Q: The target is the bacterial competence protein ComFB: MELYNYMEEVVYRYVDEVLKKFDNEVCKCEKCRLDIIALALNNLPPRYTVTEKGKLFTKVKEMESQYGVDIIREITKAIEVVSKKPRHDC

The starting minibinder is: NVRDMIIMVEAFQKIAGMLANDIIAQAREMAEEEGDEEARRLLNRALRIRRNHVRRSTRMLRRLRRLLQ

Backbone model:
Amino acid sequence: MELYNYMEEVVYRYVDEVLKKFDNEVCKCEKCRLDIIALALNNLPPRYTVTEKGKLFTKVKEMESQYGVDIIREITKAIEVVSKKPRHDC
Amino acid sequence: NVRDMIIMVEAFQKIAGMLANDIIAQAREMAEEEGDEEARRLLNRALRIRRNHVRRSTRMLRRLRRLLQ
């Protein structure tokens, strides 16, 4: 049993799929990927849980509120911010 | 623009589908282990939510793609 933030799992999964859709337009190096994830997570509410039932309840609640749309929106915004930095040193 | 909207909806549909399938499998297992009525209710809720999201996103994709033609 350990403290778990479901939002981190979801953003990690979404960022990879969203980046595939921008295949040739954005830098995919690990630094840029982590910057995107961090920026998106900082603009999304965390979903901390401890138990397996609590985790399941939180996951279903996330589905119900269309949080997936908000998550994709924040990831896309983060991609745009990170890819448009004043310097492109990747 | 329409291309960016299509990219967002396609990513949503794929990712949401994968996550929903994982959630539904977990809820089904939990409901079967103990006859857990709360887990059964969560399972039925997740199934309804997945169906509604898939239907809406699929219809939106069809309309957006026609706009590109």

Every structure and every effect on binding here is a computational prediction, not a measurement.

Rate the binder replacements isoleucine 15 to leucine and alanine 46 to valine: do they help, hurt, or make no difference?

A: They are predicted to hurt, so the starting design remains the incumbent. Its Ile15, in the first helix, rests against target Tyr14 and Glu17, while its Ala46, in the second, meets target Met63. The mutant has no reliably modelled position on the target, so neither replacement can be singled out.

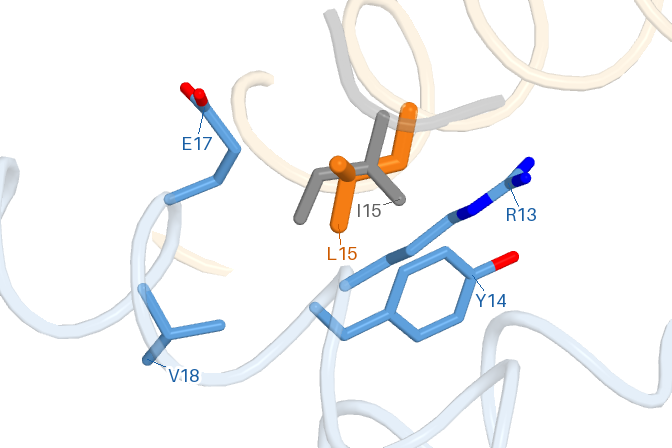
Isoleucine 15 to leucine near target Tyr14 and Glu17, with the old side chain gray, the new one orange and target residues blue. Only one of the repeated predictions is pictured each time, with dashes for its possible hydrogen bonds; the text counts only contacts that most of the models share.

Q: Does isoleucine 23 to tryptophan, with leucine 42 to tyrosine, tend to improve or spoil binding?

A: It tends to spoil predicted binding, and the incumbent stays. Binder Ile23 lies against target Lys59 and Met63, and binder Leu42 against target Leu56, Phe57 and Val60. No convincing complex emerges, perhaps because one or both aromatic rings are too bulky.

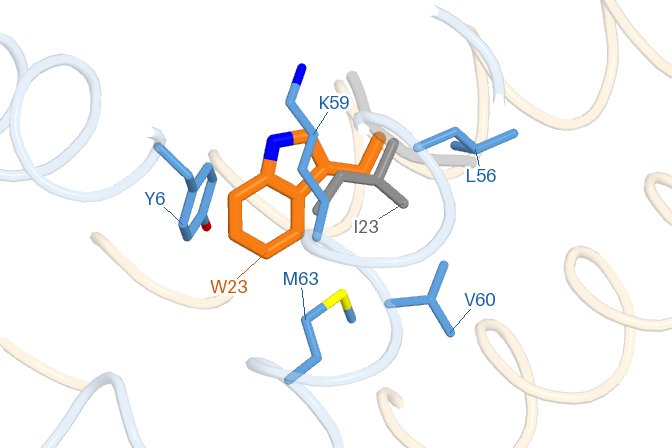
Isoleucine 23 to tryptophan beside target Lys59 and Met63.

Q: Assume glutamate 10 to arginine and isoleucine 15 to valine are introduced. Is binding predicted to drop?

A: No, it is predicted to rise sharply, and this mutant becomes the incumbent. Binder Glu10 has no steady partner, whereas Arg10 leans on target Lys21 despite their like charges. Val15 keeps target Tyr14 and Glu17 and adds Arg13. Binder Met8 also gains target Phe22, and binder Ala11 gains target Glu17 and Val18. The smaller valine may let the helix settle closer, though the replacements are not tested separately.

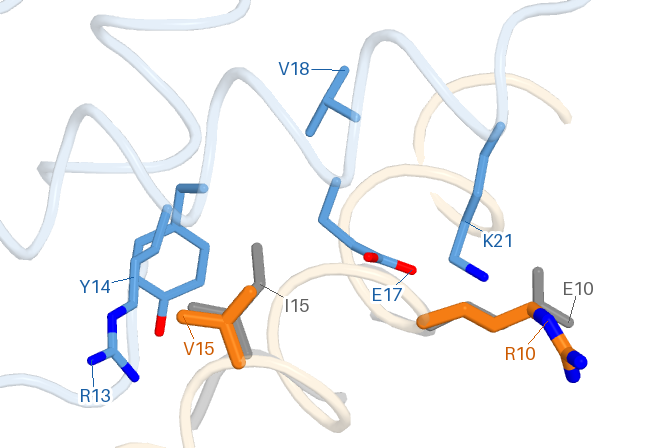
Isoleucine 15 to valine and glutamate 10 to arginine, with target Arg13, Tyr14, Glu17 and Lys21.

Q: Evaluate the effect on affinity of valine 15 to phenylalanine with methionine 30 to tyrosine.

A: Computed affinity decreases, so neither is kept. Phe15 loses target Arg13, and Tyr30 holds target Lys53 and Leu56 but loses Glu52. Despite gains elsewhere, binder Ala11 parts from target Glu17 and Val18, which would fit a large ring propping the helix away.

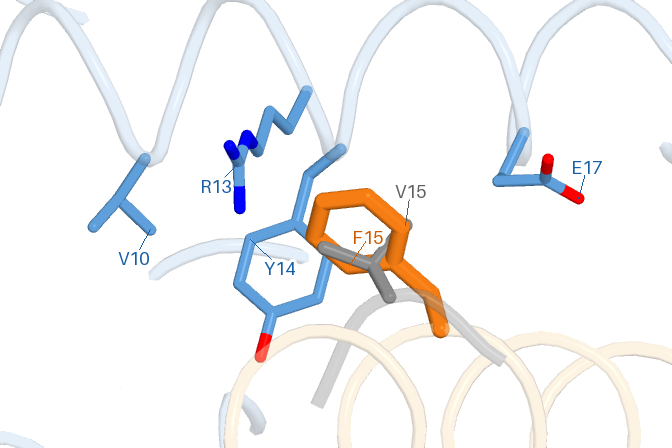
Valine 15 to phenylalanine among target Val10, Arg13, Tyr14 and Glu17.

Q: True or false: methionine 8 to phenylalanine plus alanine 27 to isoleucine weakens binding.

A: False; predicted binding barely shifts, and the incumbent stands. Binder Met8 sits among target Val18, Phe22, Ile72 and Ile75, while Phe8 reaches only Lys21 and Ile72. Binder position 27 meets target Leu56 either way. A new salt bridge from binder Asp4 to target Lys21 may offset the lost packing.

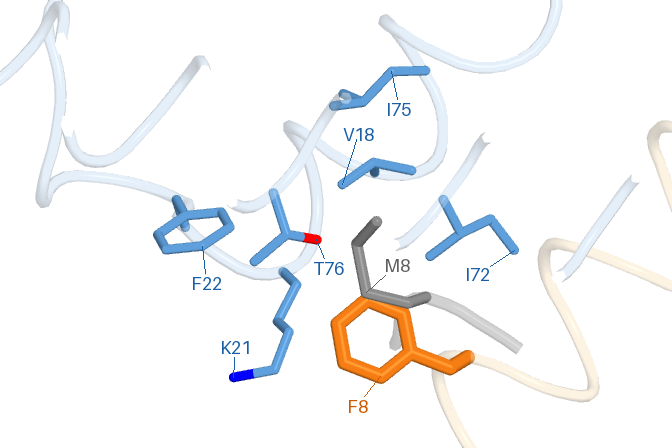
Methionine 8 to phenylalanine near target Val18, Lys21, Phe22 and Ile72.

Q: How do you rate isoleucine 23 to proline with arginine 56 to lysine?

A: The pair hurts badly in the prediction and is dropped. Binder Ile23 touches target Lys59 and Met63, binder Arg56 has no stable contact, and the mutant cannot be placed with confidence. Proline may disrupt the first helix, since it lacks the backbone hydrogen that helical bonding needs.

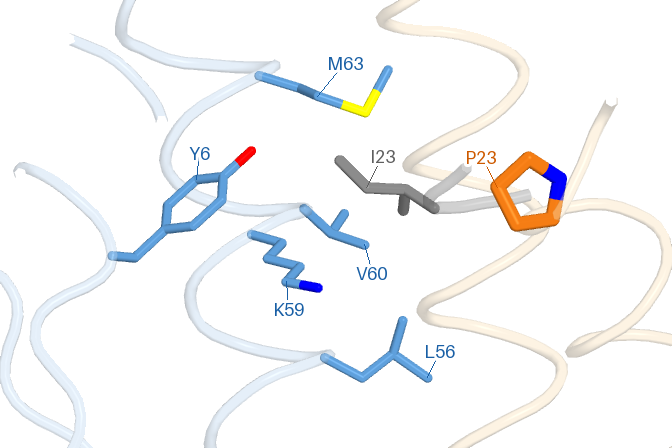
Isoleucine 23 to proline, laid onto the incumbent's pose near target Lys59 and Met63.

Q: Is alanine 16 to methionine likely to improve binding or spoil it?

A: It seems to do neither in the model, so alanine stays. Binder Ala16 only grazes target Tyr14, while Met16 reaches target Met63. Binder Ala46 meanwhile loses that same methionine, suggesting a trade of contacts.

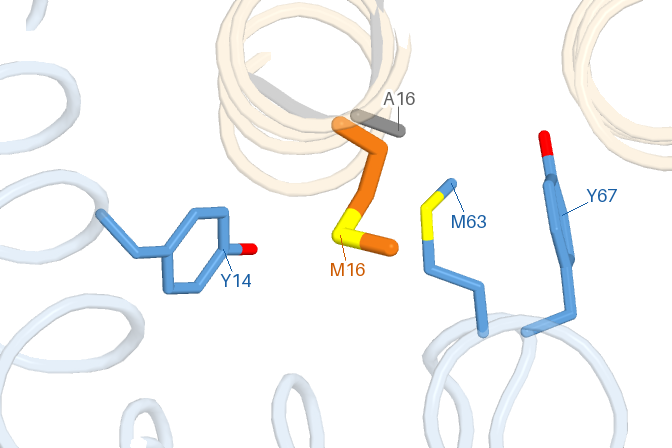
Alanine 16 to methionine with target Tyr14, Met63 and Tyr67.

Q: Suppose we change phenylalanine 12 to aspartate. Is binding expected to fall?

A: No, it is expected to rise, and Asp12 joins the incumbent. Binder Phe12 lies against target Tyr14, Tyr67, Gly68 and Ile72. Aspartate keeps Gly68 and forms a hydrogen bond with Tyr14. That bond may suit the site better than a bulky ring, even though binder Met8 and Ala11 lose some packing.

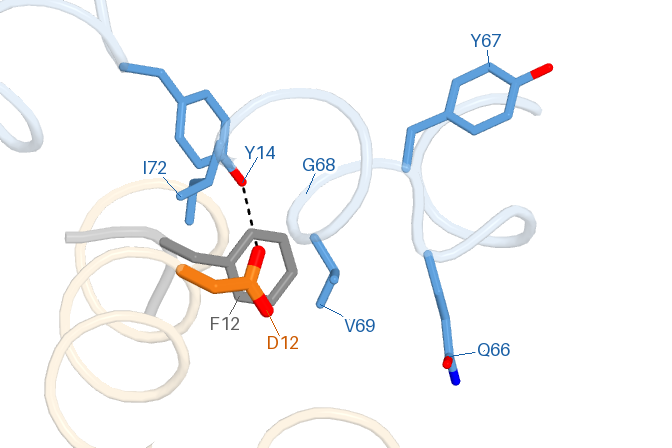
Phenylalanine 12 to aspartate beside target Tyr14, Tyr67, Gly68 and Ile72.

Q: What does isoleucine 23 to alanine do to affinity?

A: Modelled affinity increases, making this the incumbent. Ala23 keeps target Lys59 and gives up Met63, which binder Ala20 picks up. Binder Gln26 gains a hydrogen bond to the backbone of target Glu52, and binder Asp4 reaches target Lys21. A small side chain here plausibly lets its neighbours seat better.

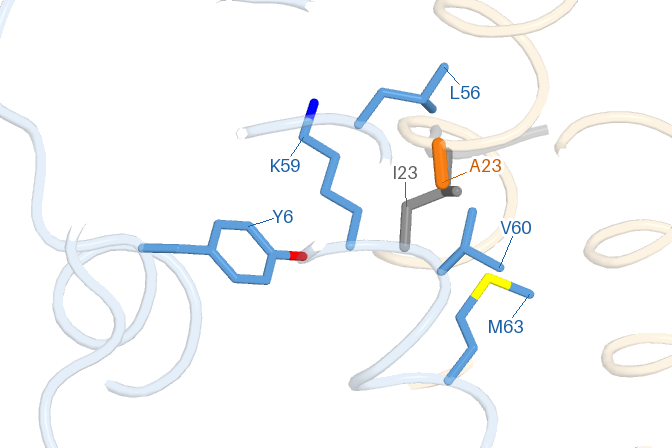
Isoleucine 23 to alanine near target Leu56, Lys59 and Met63.

Q: True or false: glutamate 38 to lysine with alanine 46 to isoleucine makes a weaker binder.

A: True, it is predicted to be weaker and is set aside. In the binder's second helix, Glu38 forms a salt bridge with target Lys53, which the positive Lys38 cannot. Ile46 adds target Val60 to Met63, and binder Glu34 takes up a bridge to Lys53. Either charge reversal or crowding could explain the decline.

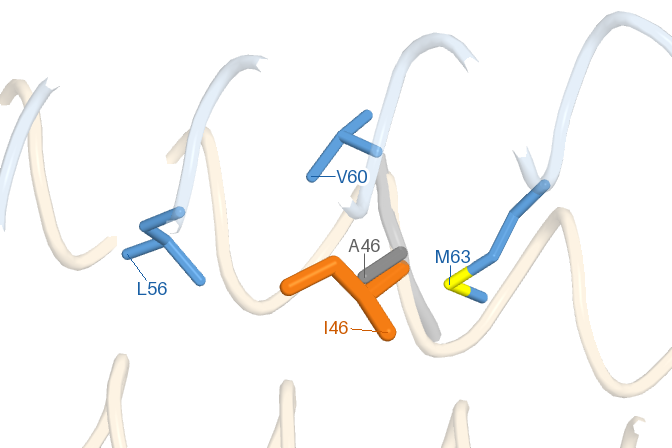
Alanine 46 to isoleucine with target Leu56, Val60 and Met63.

Q: Rate aspartate 36 to glutamine with arginine 45 to lysine: helpful, harmful or neutral?

A: Neutral, by the prediction, so the incumbent holds. In the binder's loop, Gln36 loses the salt bridge that Asp36 makes with target Lys53, suggesting that this bridge is dispensable. Binder Lys45, like the arginine, rests on target Val60 and pairs with Glu64.

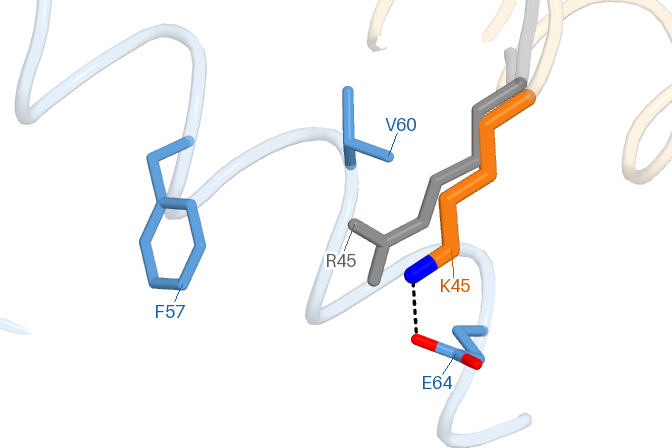
Arginine 45 to lysine beside target Phe57, Val60 and Glu64.

Q: Do leucine 19 to valine and aspartate 22 to glutamine improve or spoil binding?

A: They spoil predicted binding severely and are discarded. Binder Leu19 fits against target Val10 and Arg13, but the shorter valine only brushes the surface. The salt bridge from binder Asp22 to target Arg13 becomes a hydrogen bond with glutamine. Both replacements loosen contact with the same patch, and either could be responsible.

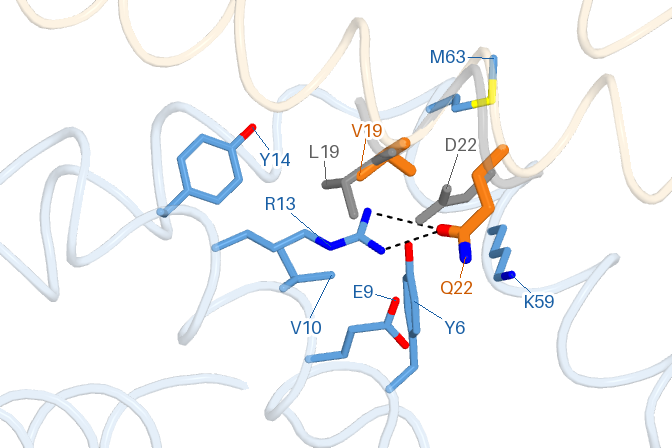
Leucine 19 to valine and aspartate 22 to glutamine, with target Glu9, Val10 and Arg13.

Q: Assume methionine 18 to glutamine is introduced. Does predicted binding drop?

A: No, it is predicted to stay level, and methionine remains. Both side chains merely skim target Arg13, so their polarity probably matters little here.

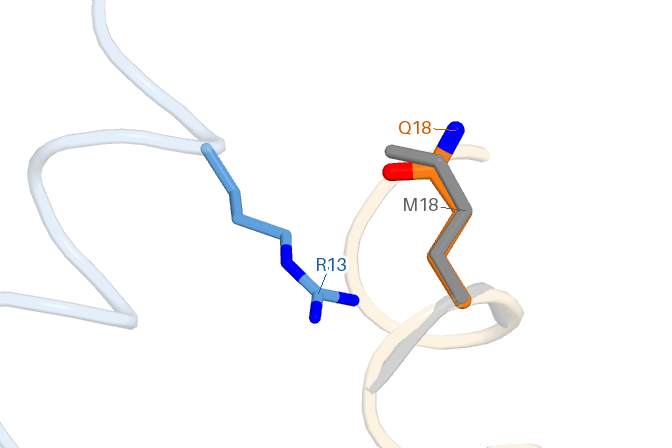
Methionine 18 to glutamine next to target Arg13.

Q: Evaluate aspartate 12 to glutamate together with arginine 56 to glutamine.

A: There is no discernible effect on computed affinity, and neither is adopted. Glu12 exchanges the hydrogen bond to target Tyr14 for packing against Gly68 and Ile72, perhaps an even trade. Binder Gln56 loses only the arginine's faint contact with target Gln66.

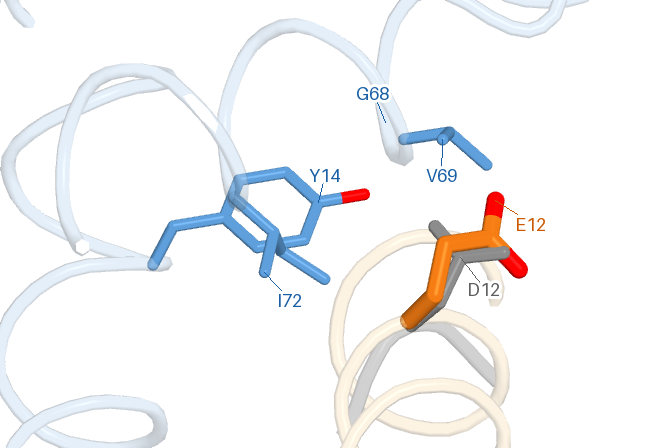
Aspartate 12 to glutamate near target Tyr14, Gly68 and Ile72.

Q: True or false: methionine 8 to arginine with leucine 19 to phenylalanine weakens binding.

A: True, predicted binding becomes much weaker, and the incumbent stays. Arg8 loses the methionine's nonpolar contact with target Ile72. Phe19 keeps target Val10 but leaves Arg13 for Tyr14, Tyr67, Gly68 and Ile71, while binder Asp12 loses its hydrogen bond. The ring may shift the helix, or the charge may suit a greasy patch poorly.

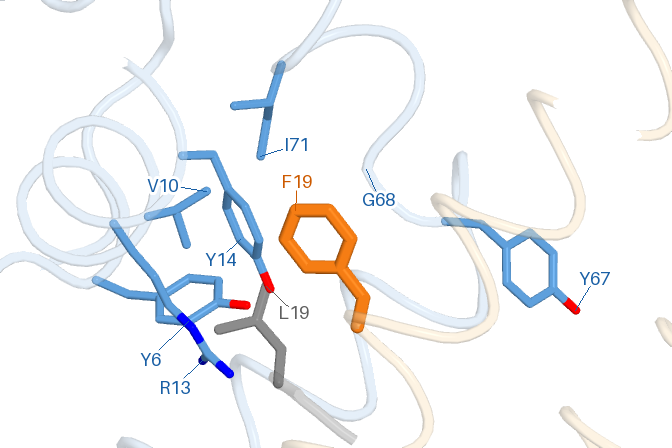
Leucine 19 to phenylalanine among target Val10, Arg13, Tyr14 and Tyr67.

Q: Does glutamine 26 to leucine help, hurt or leave things level?

A: It is neutral in the model, so glutamine is retained. Binder Gln26 touches target Leu56 and hydrogen bonds to Lys59 and the Glu52 backbone. Leucine rests against Leu56 and Lys59, and binder Met30 also gains Leu56, so nonpolar contact may make up for the missing bonds.

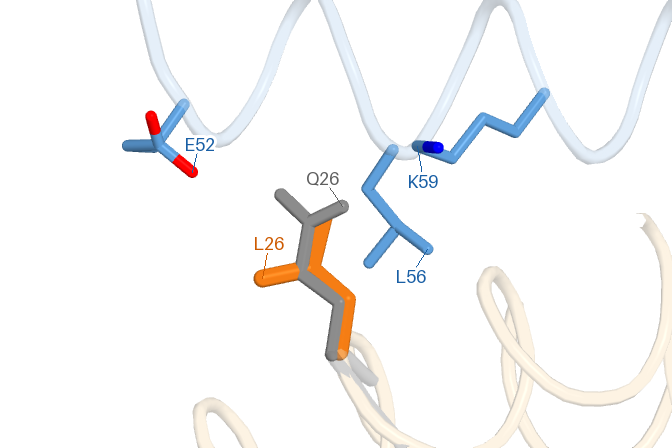
Glutamine 26 to leucine with target Glu52, Leu56 and Lys59.

Q: Would leucine 19 to proline tend to improve or spoil binding?

A: It is predicted to spoil it greatly, and leucine stays. Binder Leu19 covers target Val10 and Arg13, whereas the mutant finds no dependable pose. Proline probably both removes that packing and distorts the helix.

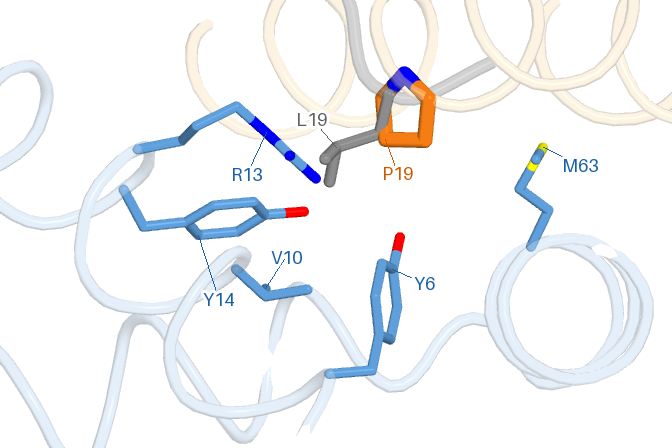
Leucine 19 to proline near target Val10, Arg13 and Tyr14.

Q: With arginine 10 to glutamate and alanine 11 to isoleucine, is binding predicted to drop?

A: No, it is predicted to rise, and this mutant takes over as incumbent. Neither side chain at binder position 10 has a steady partner here. Binder Ala11 scarcely reaches target Tyr14 and Glu17, while Ile11 nestles against both, plus Val18, Lys21, Phe22 and Ile72. Binder Asp4 and Ile7 also gain target Phe22. Filling this largely nonpolar patch is a plausible explanation, though isoleucine is not tested alone.

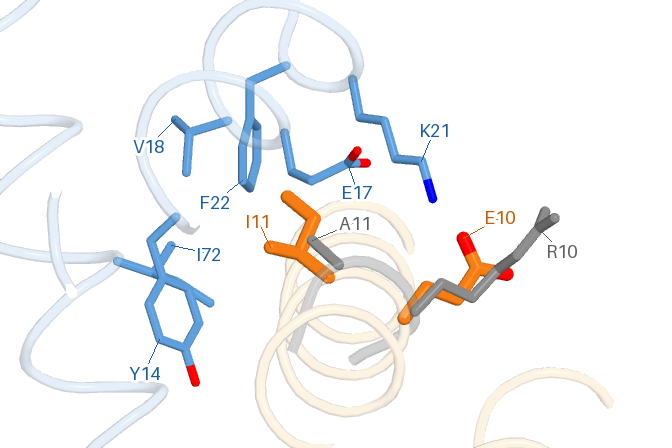
Alanine 11 to isoleucine and arginine 10 to glutamate, with target Tyr14, Val18, Phe22 and Ile72.

Q: How do alanine 27 to leucine and arginine 56 to serine affect affinity?

A: Predicted affinity is about the same, so neither is carried forward. Leu27 meets target Leu56 just as alanine does, and binder Ser56 gives up a glancing contact with target Gln66. Small shifts elsewhere may cancel out: binder Met30 gains target Leu56 as binder Leu42 loses it.

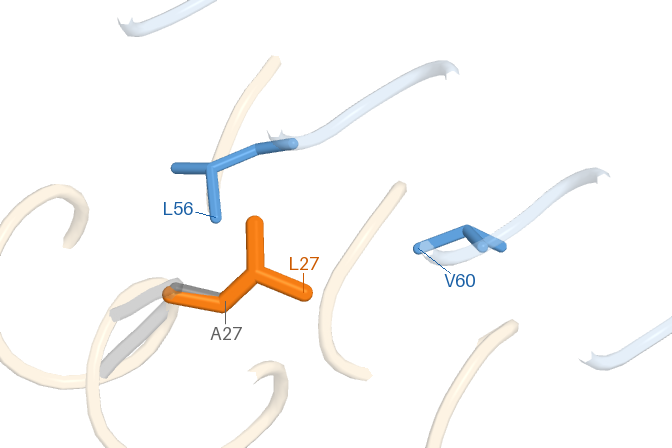
Alanine 27 to leucine beside target Leu56 and Val60.

Q: Which design ranks best overall?

A: The one with Ile11, Asp12, Val15 and Ala23, and with position 10 back at its starting glutamate. It has a confidently modelled interface and is predicted to bind far better than the start.

Its sequence is: NVRDMIIMVEIDQKVAGMLANDAIAQAREMAEEEGDEEARRLLNRALRIRRNHVRRSTRMLRRLRRLLQ

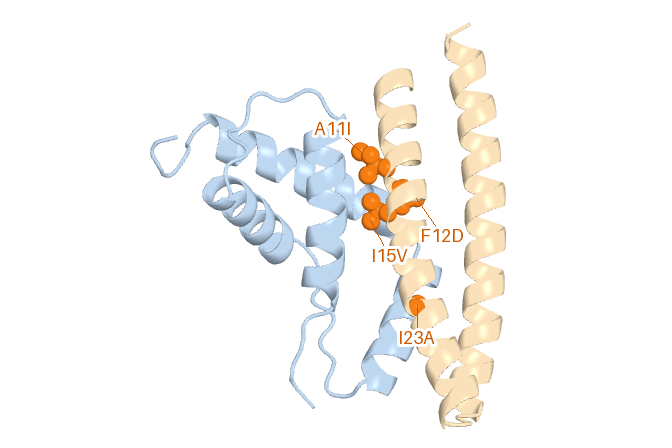
The whole final complex, with the target pale blue, the binder pale orange and side chains that differ from the start as orange spheres.

Q: What does this target want from a binder?

A: The predictions favor a first helix that presents nonpolar Ile7, Met8 and Ile11 to the patch around target Phe22 and Ile72, followed by compact Val15 against target Tyr14 and Leu19 against target Val10 and Arg13. They prefer an acidic side chain to phenylalanine at binder position 12, and alanine to isoleucine at 23.

On the second helix, binder Leu42, Ala46 and Ile49 cover target Leu56, Phe57, Val60 and Met63. Salt bridges link binder Lys14, Asp22, Glu38 and Arg45 to target Glu17, Arg13, Lys53 and Glu64, respectively. Binder positions 16, 18, 26, 27 and 36 tolerate the replacements tried.

The predictions disfavor proline in the first helix. They also argue against aromatic rings at binder positions 15, 19, 23 and 42, larger residues at 46, arginine at 8, a shorter residue at 19, and loss of the negative charge at 22 or 38, although each of these warnings rests on paired replacements.